# A minibinder for the HPt domain-containing protein of Lysobacter antibioticus

The target is the HPt domain-containing protein from Lysobacter antibioticus.

Target sequence: MTVHFPELARLLKNDQHKVRRVVWEFYRSAIKDLHRLEQAAAANEWPTVRALAWRIQVSCLQVGEHEAAEAAAGLSRAAGECFADAFRQWRPRIVQTLDRAEEFVGRGIAERKSPPDSVGVGSVRH

Starting binder sequence: MSLIEEVVEVAKDYVEYLLKNKPEKFSETTKEVLRFQLDQFKNFEGDPDNYSDVVFALVYLQKITPSDEFEEFIDRLL

Here is the predicted structure of the unmutated complex.
Amino acid sequence: MTVHFPELARLLKNDQHKVRRVVWEFYRSAIKDLHRLEQAAAANEWPTVRALAWRIQVSCLQVGEHEAAEAAAGLSRAAGECFADAFRQWRPRIVQTLDRAEEFVGRGIAERKSPPDSVGVGSVRH
Amino acid sequence: MSLIEEVVEVAKDYVEYLLKNKPEKFSETTKEVLRFQLDQFKNFEGDPDNYSDVVFALVYLQKITPSDEFEEFIDRLL
Repeated sequence: MTVHFPELARLLKNDQHKVRRVVWEFYRSAIKDLHRLEQAAAANEWPTVRALAWRIQVSCLQVGEHEAAEAAAGLSRAAGECFADAFRQWRPRIVQTLDRAEEFVGRGIAERKSPPDSVGVGSVRH
Repeated sequence: MSLIEEVVEVAKDYVEYLLKNKPEKFSETTKEVLRFQLDQFKNFEGDPDNYSDVVFALVYLQKITPSDEFEEFIDRLL
């Protein structure tokens, strides 16, 4: 049983529309940062990897996703020669949070119908 | 002055106040988050992507230092 963003929901007085709006912005920001982090790691730009992992960690803390925040901290600490193993270990937890965010937002968009650019496959994913 | 610009100015001043006058209230990690947010506020340019950063920062501030003013800002922005 998955509880979607419970700390954020509590803060926003269980207003599901407002929660989904914040979660959408979280998804957009974090997916972009993760993609950039992957590119930086492939280029061995370790200071950039650490900076992006920190941005992801902050975003997760801000929306109350503590497991994903810990995973992002793990990526930051591992930036360097041993990154591949750490990425395999920690990336799935970040991705799991992003998948929950996307599903949660998609449910809200389907209920409203018709903002076509925001529900398109290319618009929702990189 | 737009609502978002007023929010950024108020939040920026408050984070500066907390870091200068009450640093012992927060863990080192929380202070690092506050410094990150302060930098975002100082570099705010009205870009739609920056609006999300402001909302995230307000949510975080309301969680760690609840305020009626920030609660109202969140309600008006969302």

All structures and changes in binding described here are computational predictions, not laboratory measurements.

Variant 1. The first mutation is D to E at position 13, in helix 1 of the binder, and its predicted effect is strongly negative. D13 has no steady contact with the target, and with E13 the binder can no longer be placed reliably. The mutation keeps the charge and adds only one methylene group, so the contacts do not explain the loss. The starting design remains the running best.

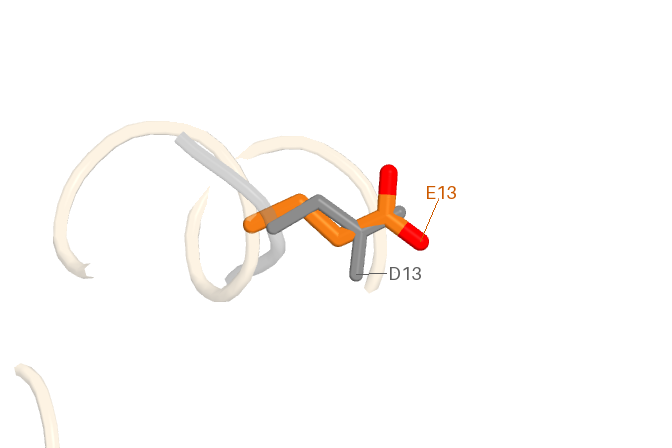
D to E at binder position 13, with no target residue near enough to draw; close-ups show the old side chain in gray, the new one in orange and target residues in blue. Throughout, dashed lines are the polar contacts of just the one model drawn; some don't hold up in repeat predictions, and the text doesn't count them.

Variant 2. Changing F to H at position 36, in helix 2, decreases predicted affinity. F36 lies against the target's W54, R55 and V58, whereas the variant has no dependable modelled arrangement. Histidine keeps an aromatic ring but is smaller and more polar, which probably makes it a poorer cover for this largely nonpolar patch. F36 is retained.

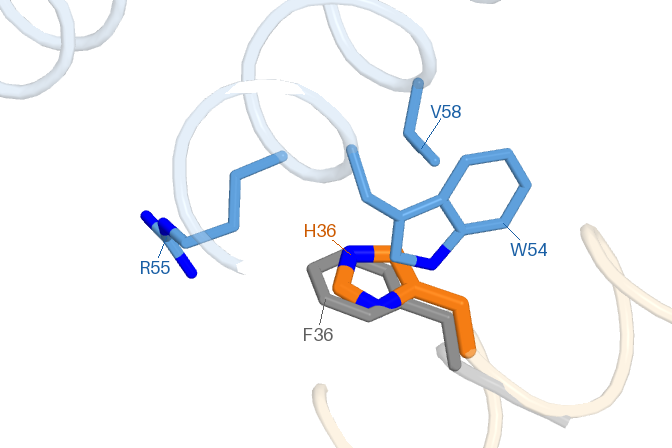
F to H at binder position 36, overlaid on the earlier design's pose, with target W54, R55 and V58.

Variant 3. With L to A at position 78, the binder's last residue, predicted affinity decreases sharply. The leucine rests on target L12, K18 and V22, and its backbone forms a hydrogen bond with target R21. With alanine, the position of the binder becomes uncertain. A methyl group cannot span the same surface, which suggests that the leucine side chain anchors this end of the chain. The mutation is dropped.

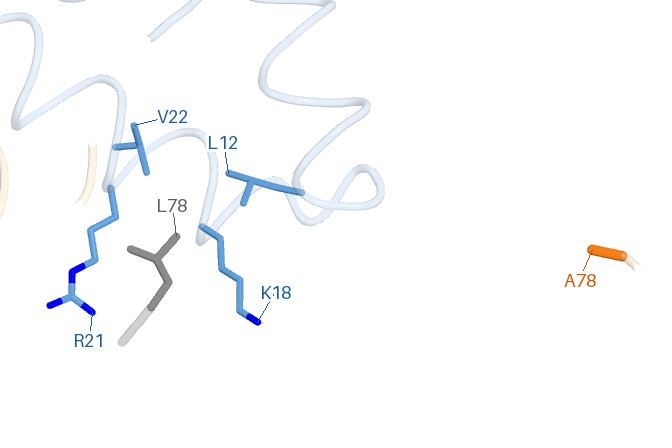
L to A at binder position 78, overlaid on the earlier design's pose, with target L12, K18, R21 and V22.

Variant 4. The mutation E to R at position 32, in helix 2, has a positive predicted effect. Both side chains lie against target W54, so the partner stays the same while the charge reverses. The face of a tryptophan ring is electron-rich, and it may suit a guanidinium group better than a carboxylate through a cation–π interaction. This variant becomes the running best, and R32 is carried forward.

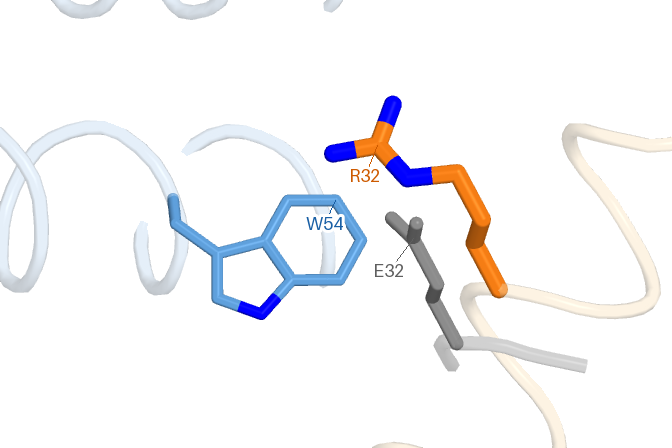
E to R at binder position 32, with target W54.

Variant 5. F to H at position 36 is now made alongside R32, and predicted affinity decreases. H36 hydrogen-bonds to target W54 and still touches W54 and V58, but it gives up the phenylalanine's contact with R55. The binder also shifts: its V59 and Q62 leave target L11, and its K63 loses a hydrogen bond to the backbone of target L61. The new polar bond apparently does not repay the lost packing, and F36 stays.

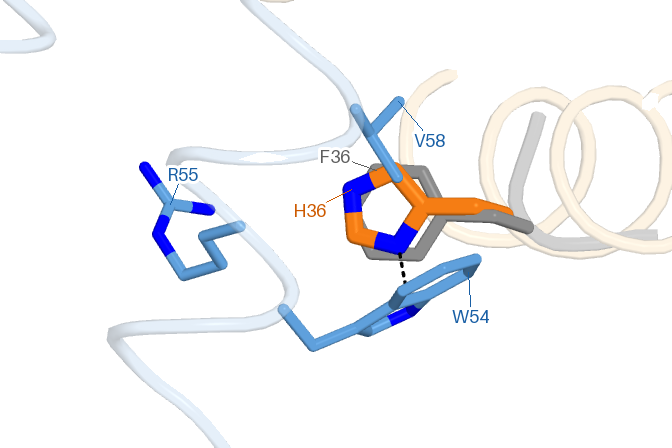
F to H at binder position 36, with target W54, R55 and V58.

Variant 6. For F to Q at position 56, in helix 3, the predicted effect is large and negative. F56 is in contact with target V22, E25, F26 and Q62, and the glutamine variant yields no trustworthy model of the complex. A polar amide is probably a poor match for the hydrophobic surface of V22 and F26, where it would shed water with little in return. The running best is unchanged.

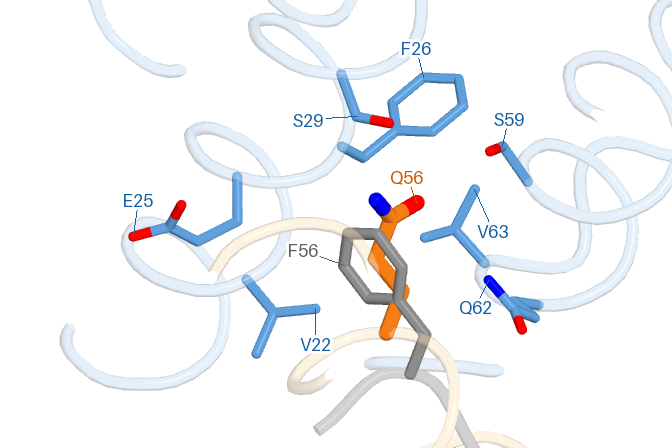
F to Q at binder position 56, with target residues including V22, E25, F26 and Q62.

Variant 7. Predicted affinity decreases greatly on changing A to I at position 57, also in helix 3. A57 only grazes target Q62, and with isoleucine the binding geometry is left in doubt. A larger, β-branched side chain may crowd either the interface or the binder's own helices, although the one light contact cannot settle which. Alanine is kept.

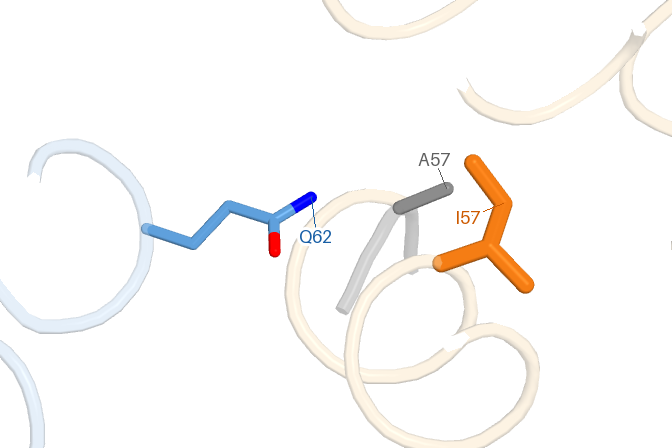
A to I at binder position 57, with target Q62.

Variant 8. Replacing Y with E at position 51, in helix 3, gives a negative predicted effect. Neither residue holds a steady contact with the target in this comparison, and the glutamate makes no lasting salt bridge to nearby target R21. The contacts therefore offer no explanation. The running best keeps Y51.

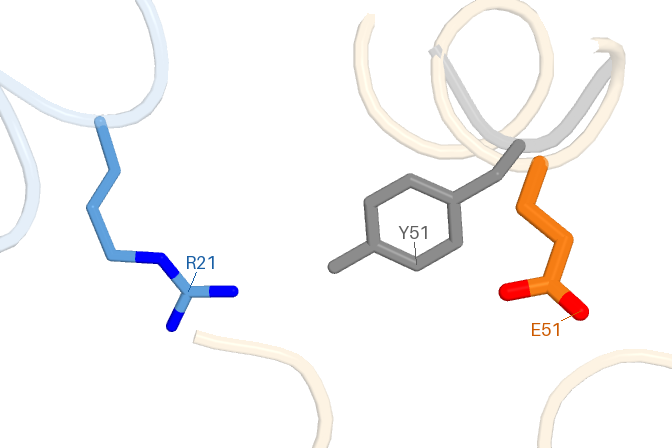
Y to E at binder position 51, with target R21.

Variant 9. The mutation I to V at position 74, in helix 4, brings a steep decrease in predicted affinity. I74 just brushes target L12, yet removing one methylene group leaves the binder without a well-defined placement. So light a contact hardly accounts for this, and the isoleucine may instead help hold helix 4 against the rest of the binder. V74 is not adopted.

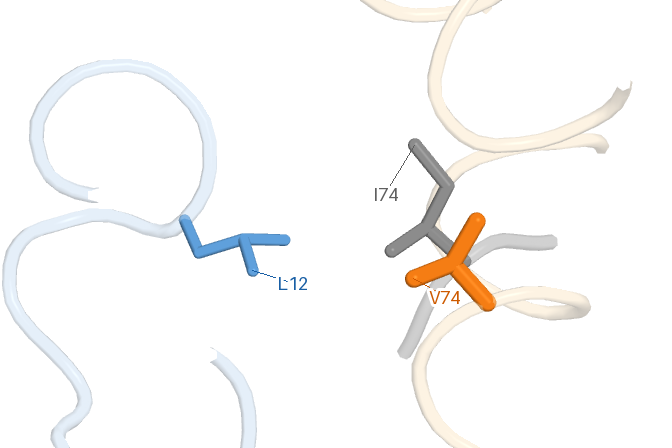
I to V at binder position 74, with target L12.

Variant 10. With F to L at position 56, predicted affinity increases greatly. L56 keeps the contacts with target F26 and Q62 and gives up those with V22 and E25. Elsewhere, binder D49 gains a salt bridge with target K32, binder D53 gains one with target R55, and binder Y51 comes to rest on target E25. Leucine is hydrophobic, unlike the glutamine tried here, and less bulky than phenylalanine, so it plausibly satisfies the site while letting helix 3 seat better. This variant, carrying R32 and L56, is the new running best.

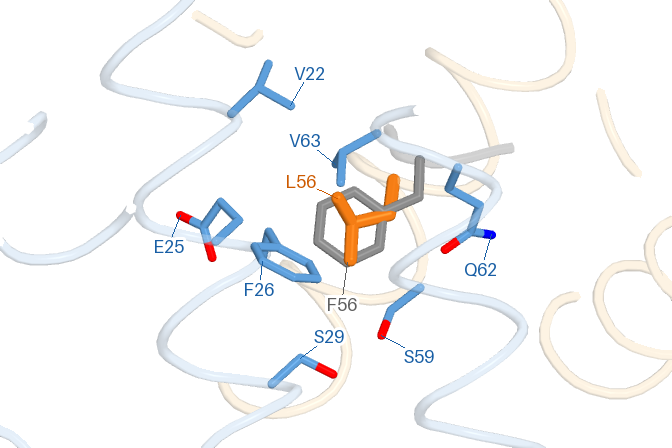
F to L at binder position 56, with target residues including V22, E25, F26 and Q62.

Variant 11. Exchanging L for W at position 78 has a strongly negative predicted effect. In the running best, L78 lies against target K18, R21 and V22 and hydrogen-bonds to R21 through its backbone. W78 touches the same residues but lacks that bond. The salt bridge from binder D49 to target K32 also goes, as does the contact of binder V59 with target L11. The broad indole ring seems to fit only at a cost to the rest of the interface, and L78 stays.

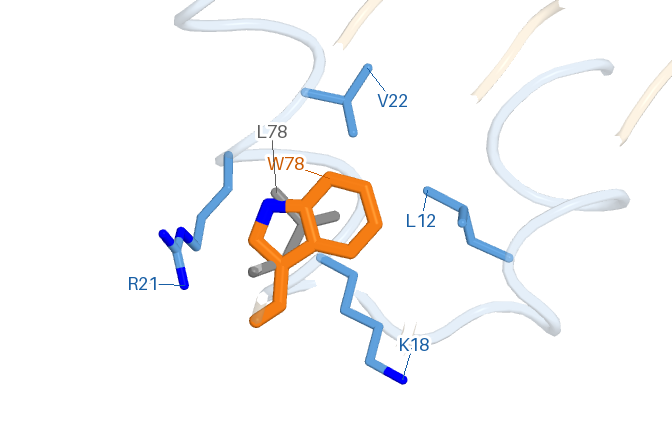
L to W at binder position 78, with target L12, K18, R21 and V22.

Variant 12. Predicted affinity decreases with S to N at position 52, in helix 3. Serine both touches target E25 and hydrogen-bonds to it, while asparagine only touches it. Binder V33 gains a contact with target W54, but binder Y51 and V55 part from E25, and binder D53 loses its salt bridge to target R55. The short hydroxyl side chain probably allows a close approach that the longer amide disturbs. S52 is retained.

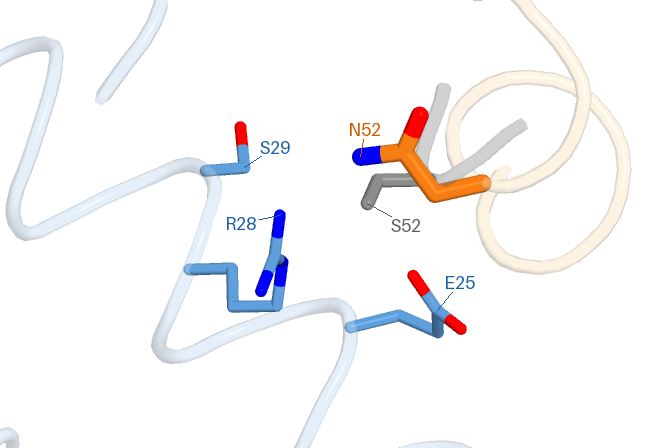
S to N at binder position 52, with target E25, R28 and S29.

Variant 13. For V to F at position 55, in helix 3, the predicted effect is negative. V55 rests on target E25, and F55 reaches target V22 as well. Against this gain, binder D49 loses its salt bridge to target K32, and binder V59 comes away from target L11. The ring may act as a wedge, adding local contact while loosening the helix on either side. The running best keeps valine.

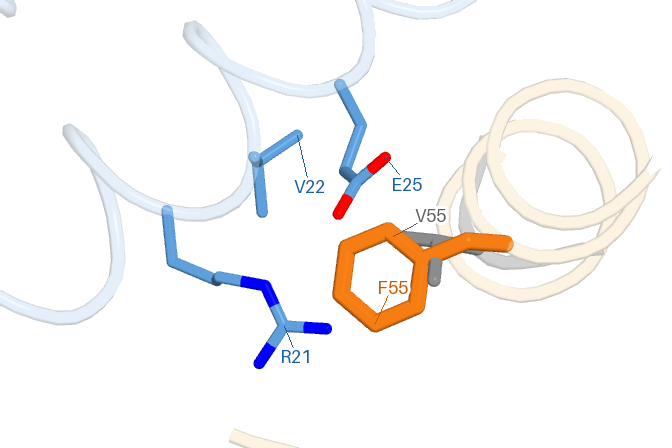
V to F at binder position 55, with target R21, V22 and E25.

Variant 14. The mutation L to Q at position 78 decreases predicted affinity by a wide margin. Q78 makes no steady contact with the target, so the packing against K18, R21 and V22 and the backbone hydrogen bond are all lost. Binder D49, Y51 and V59 also lose their contacts with target K32, E25 and L11, respectively. Glutamine is close to leucine in size, which points to nonpolar character as a requirement here. The variant is set aside.

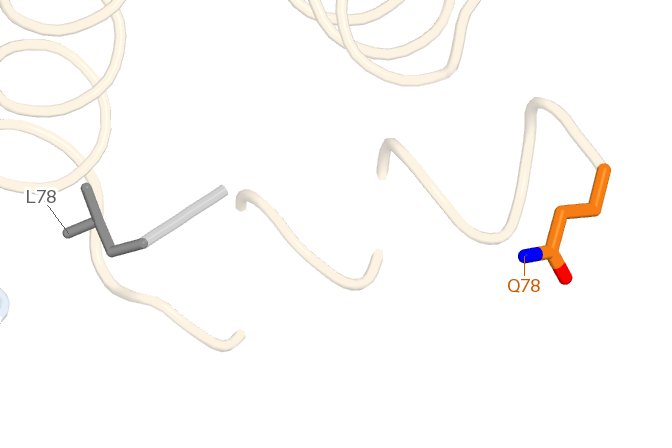
L to Q at binder position 78, with the old binder overlaid on the new pose and no target residue near enough to draw.

Variant 15. Changing L to K at position 78 produces a large decrease in predicted affinity. Only a glancing contact with target R21 remains of the leucine's interactions, and binder V59 again leaves target L11. Lysine brings a positive charge toward target K18 and R21, which probably repel it. Taken with alanine, tryptophan and glutamine, this suggests that the site selects for both moderate size and hydrophobicity. L78 is kept.

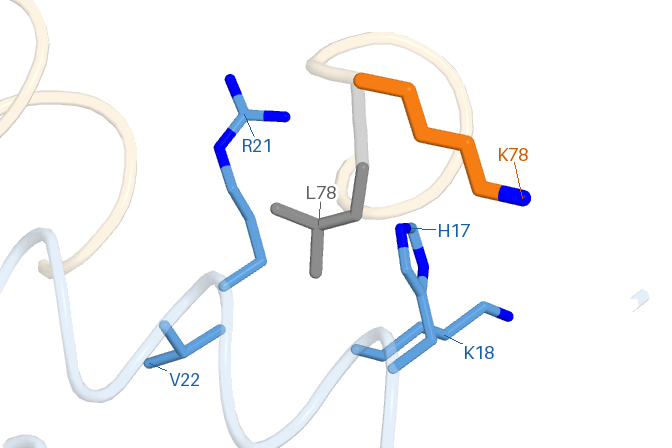
L to K at binder position 78, with target H17, K18, R21 and V22.

Variant 16. With V to R at position 33, in helix 2, the predicted effect is very negative. V33 sits against target V58, whereas R33 finds no steady partner and the binder adopts a different pose. A long, charged side chain is likely a poor substitute in a close contact between two valines, even though arginine is favored at the neighboring position. The running best stands.

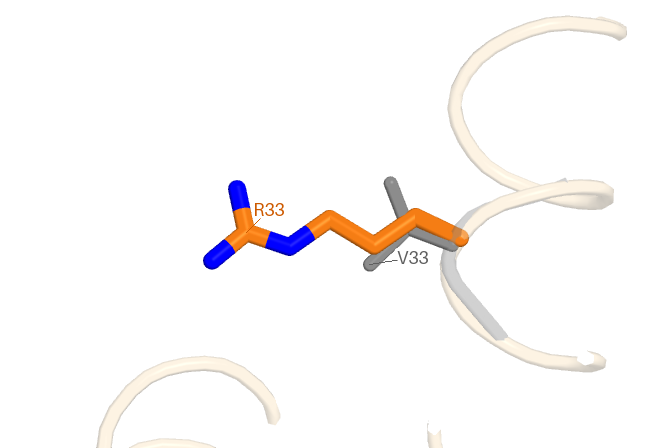
V to R at binder position 33, with the old binder overlaid on the new pose and no target residue near enough to draw.

Variant 17. Replacing R with L at position 32 decreases predicted affinity. Leucine lies against target W54, just as arginine and the original glutamate do, so contact alone does not distinguish them. The preference for arginine over both an acidic and a nonpolar side chain is consistent with a cation–π interaction, though it does not prove one. R32 remains.

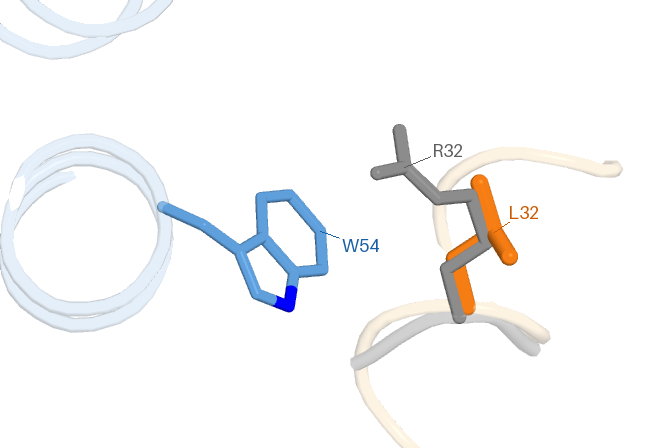
R to L at binder position 32, with target W54.

The best design overall is variant 10, which carries E to R at position 32 and F to L at position 56. Its predicted affinity is much higher than that of the starting design, and its interface is modelled with confidence.

Final binder sequence: MSLIEEVVEVAKDYVEYLLKNKPEKFSETTKRVLRFQLDQFKNFEGDPDNYSDVVLALVYLQKITPSDEFEEFIDRLL

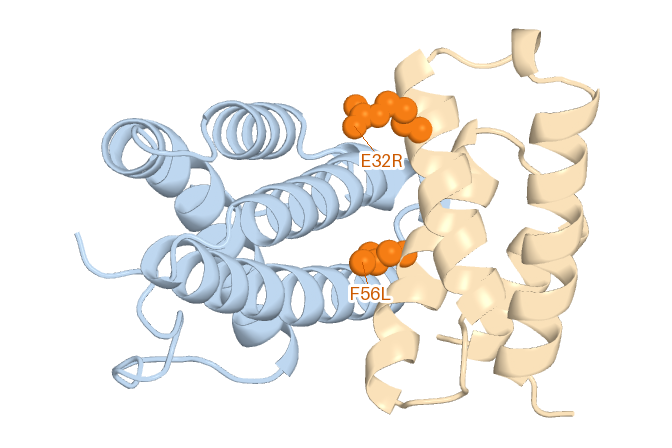
The whole final complex, with the target in pale blue, the binder in pale orange and the side chains that differ from the start as orange spheres.

The predictions favor a binder that meets this target with closely fitted hydrophobic side chains. Leucine is preferred at binder position 56, against target F26 and Q62, and at position 78, against target K18, R21 and V22. On helix 2, the favored residues are arginine at position 32 beside target W54, valine at 33 against target V58, and phenylalanine at 36 across target W54, R55 and V58. Near target E25, small side chains do better, with serine at binder position 52 supplying a hydrogen bond and valine at 55 supplying packing.

The modelled interface also includes salt bridges from binder D49 to target R28 and K32, D53 to R55, K63 to E7, E71 to K13 and D75 to K18. Binder Q37 hydrogen-bonds to target Q62, binder Y60 rests on target L61 and Q62, and binder V59 and Q62 cover target L11. None of these binder positions is mutated here, so their individual contributions are unknown.

The predictions disfavor polar or charged replacements at binder positions 33, 36, 56 and 78, added bulk at 52, 55 and 57, and either alanine or tryptophan at 78. They also favor keeping binder D13, Y51 and I74, whose replacement is unfavorable even when they make little or no contact with the target.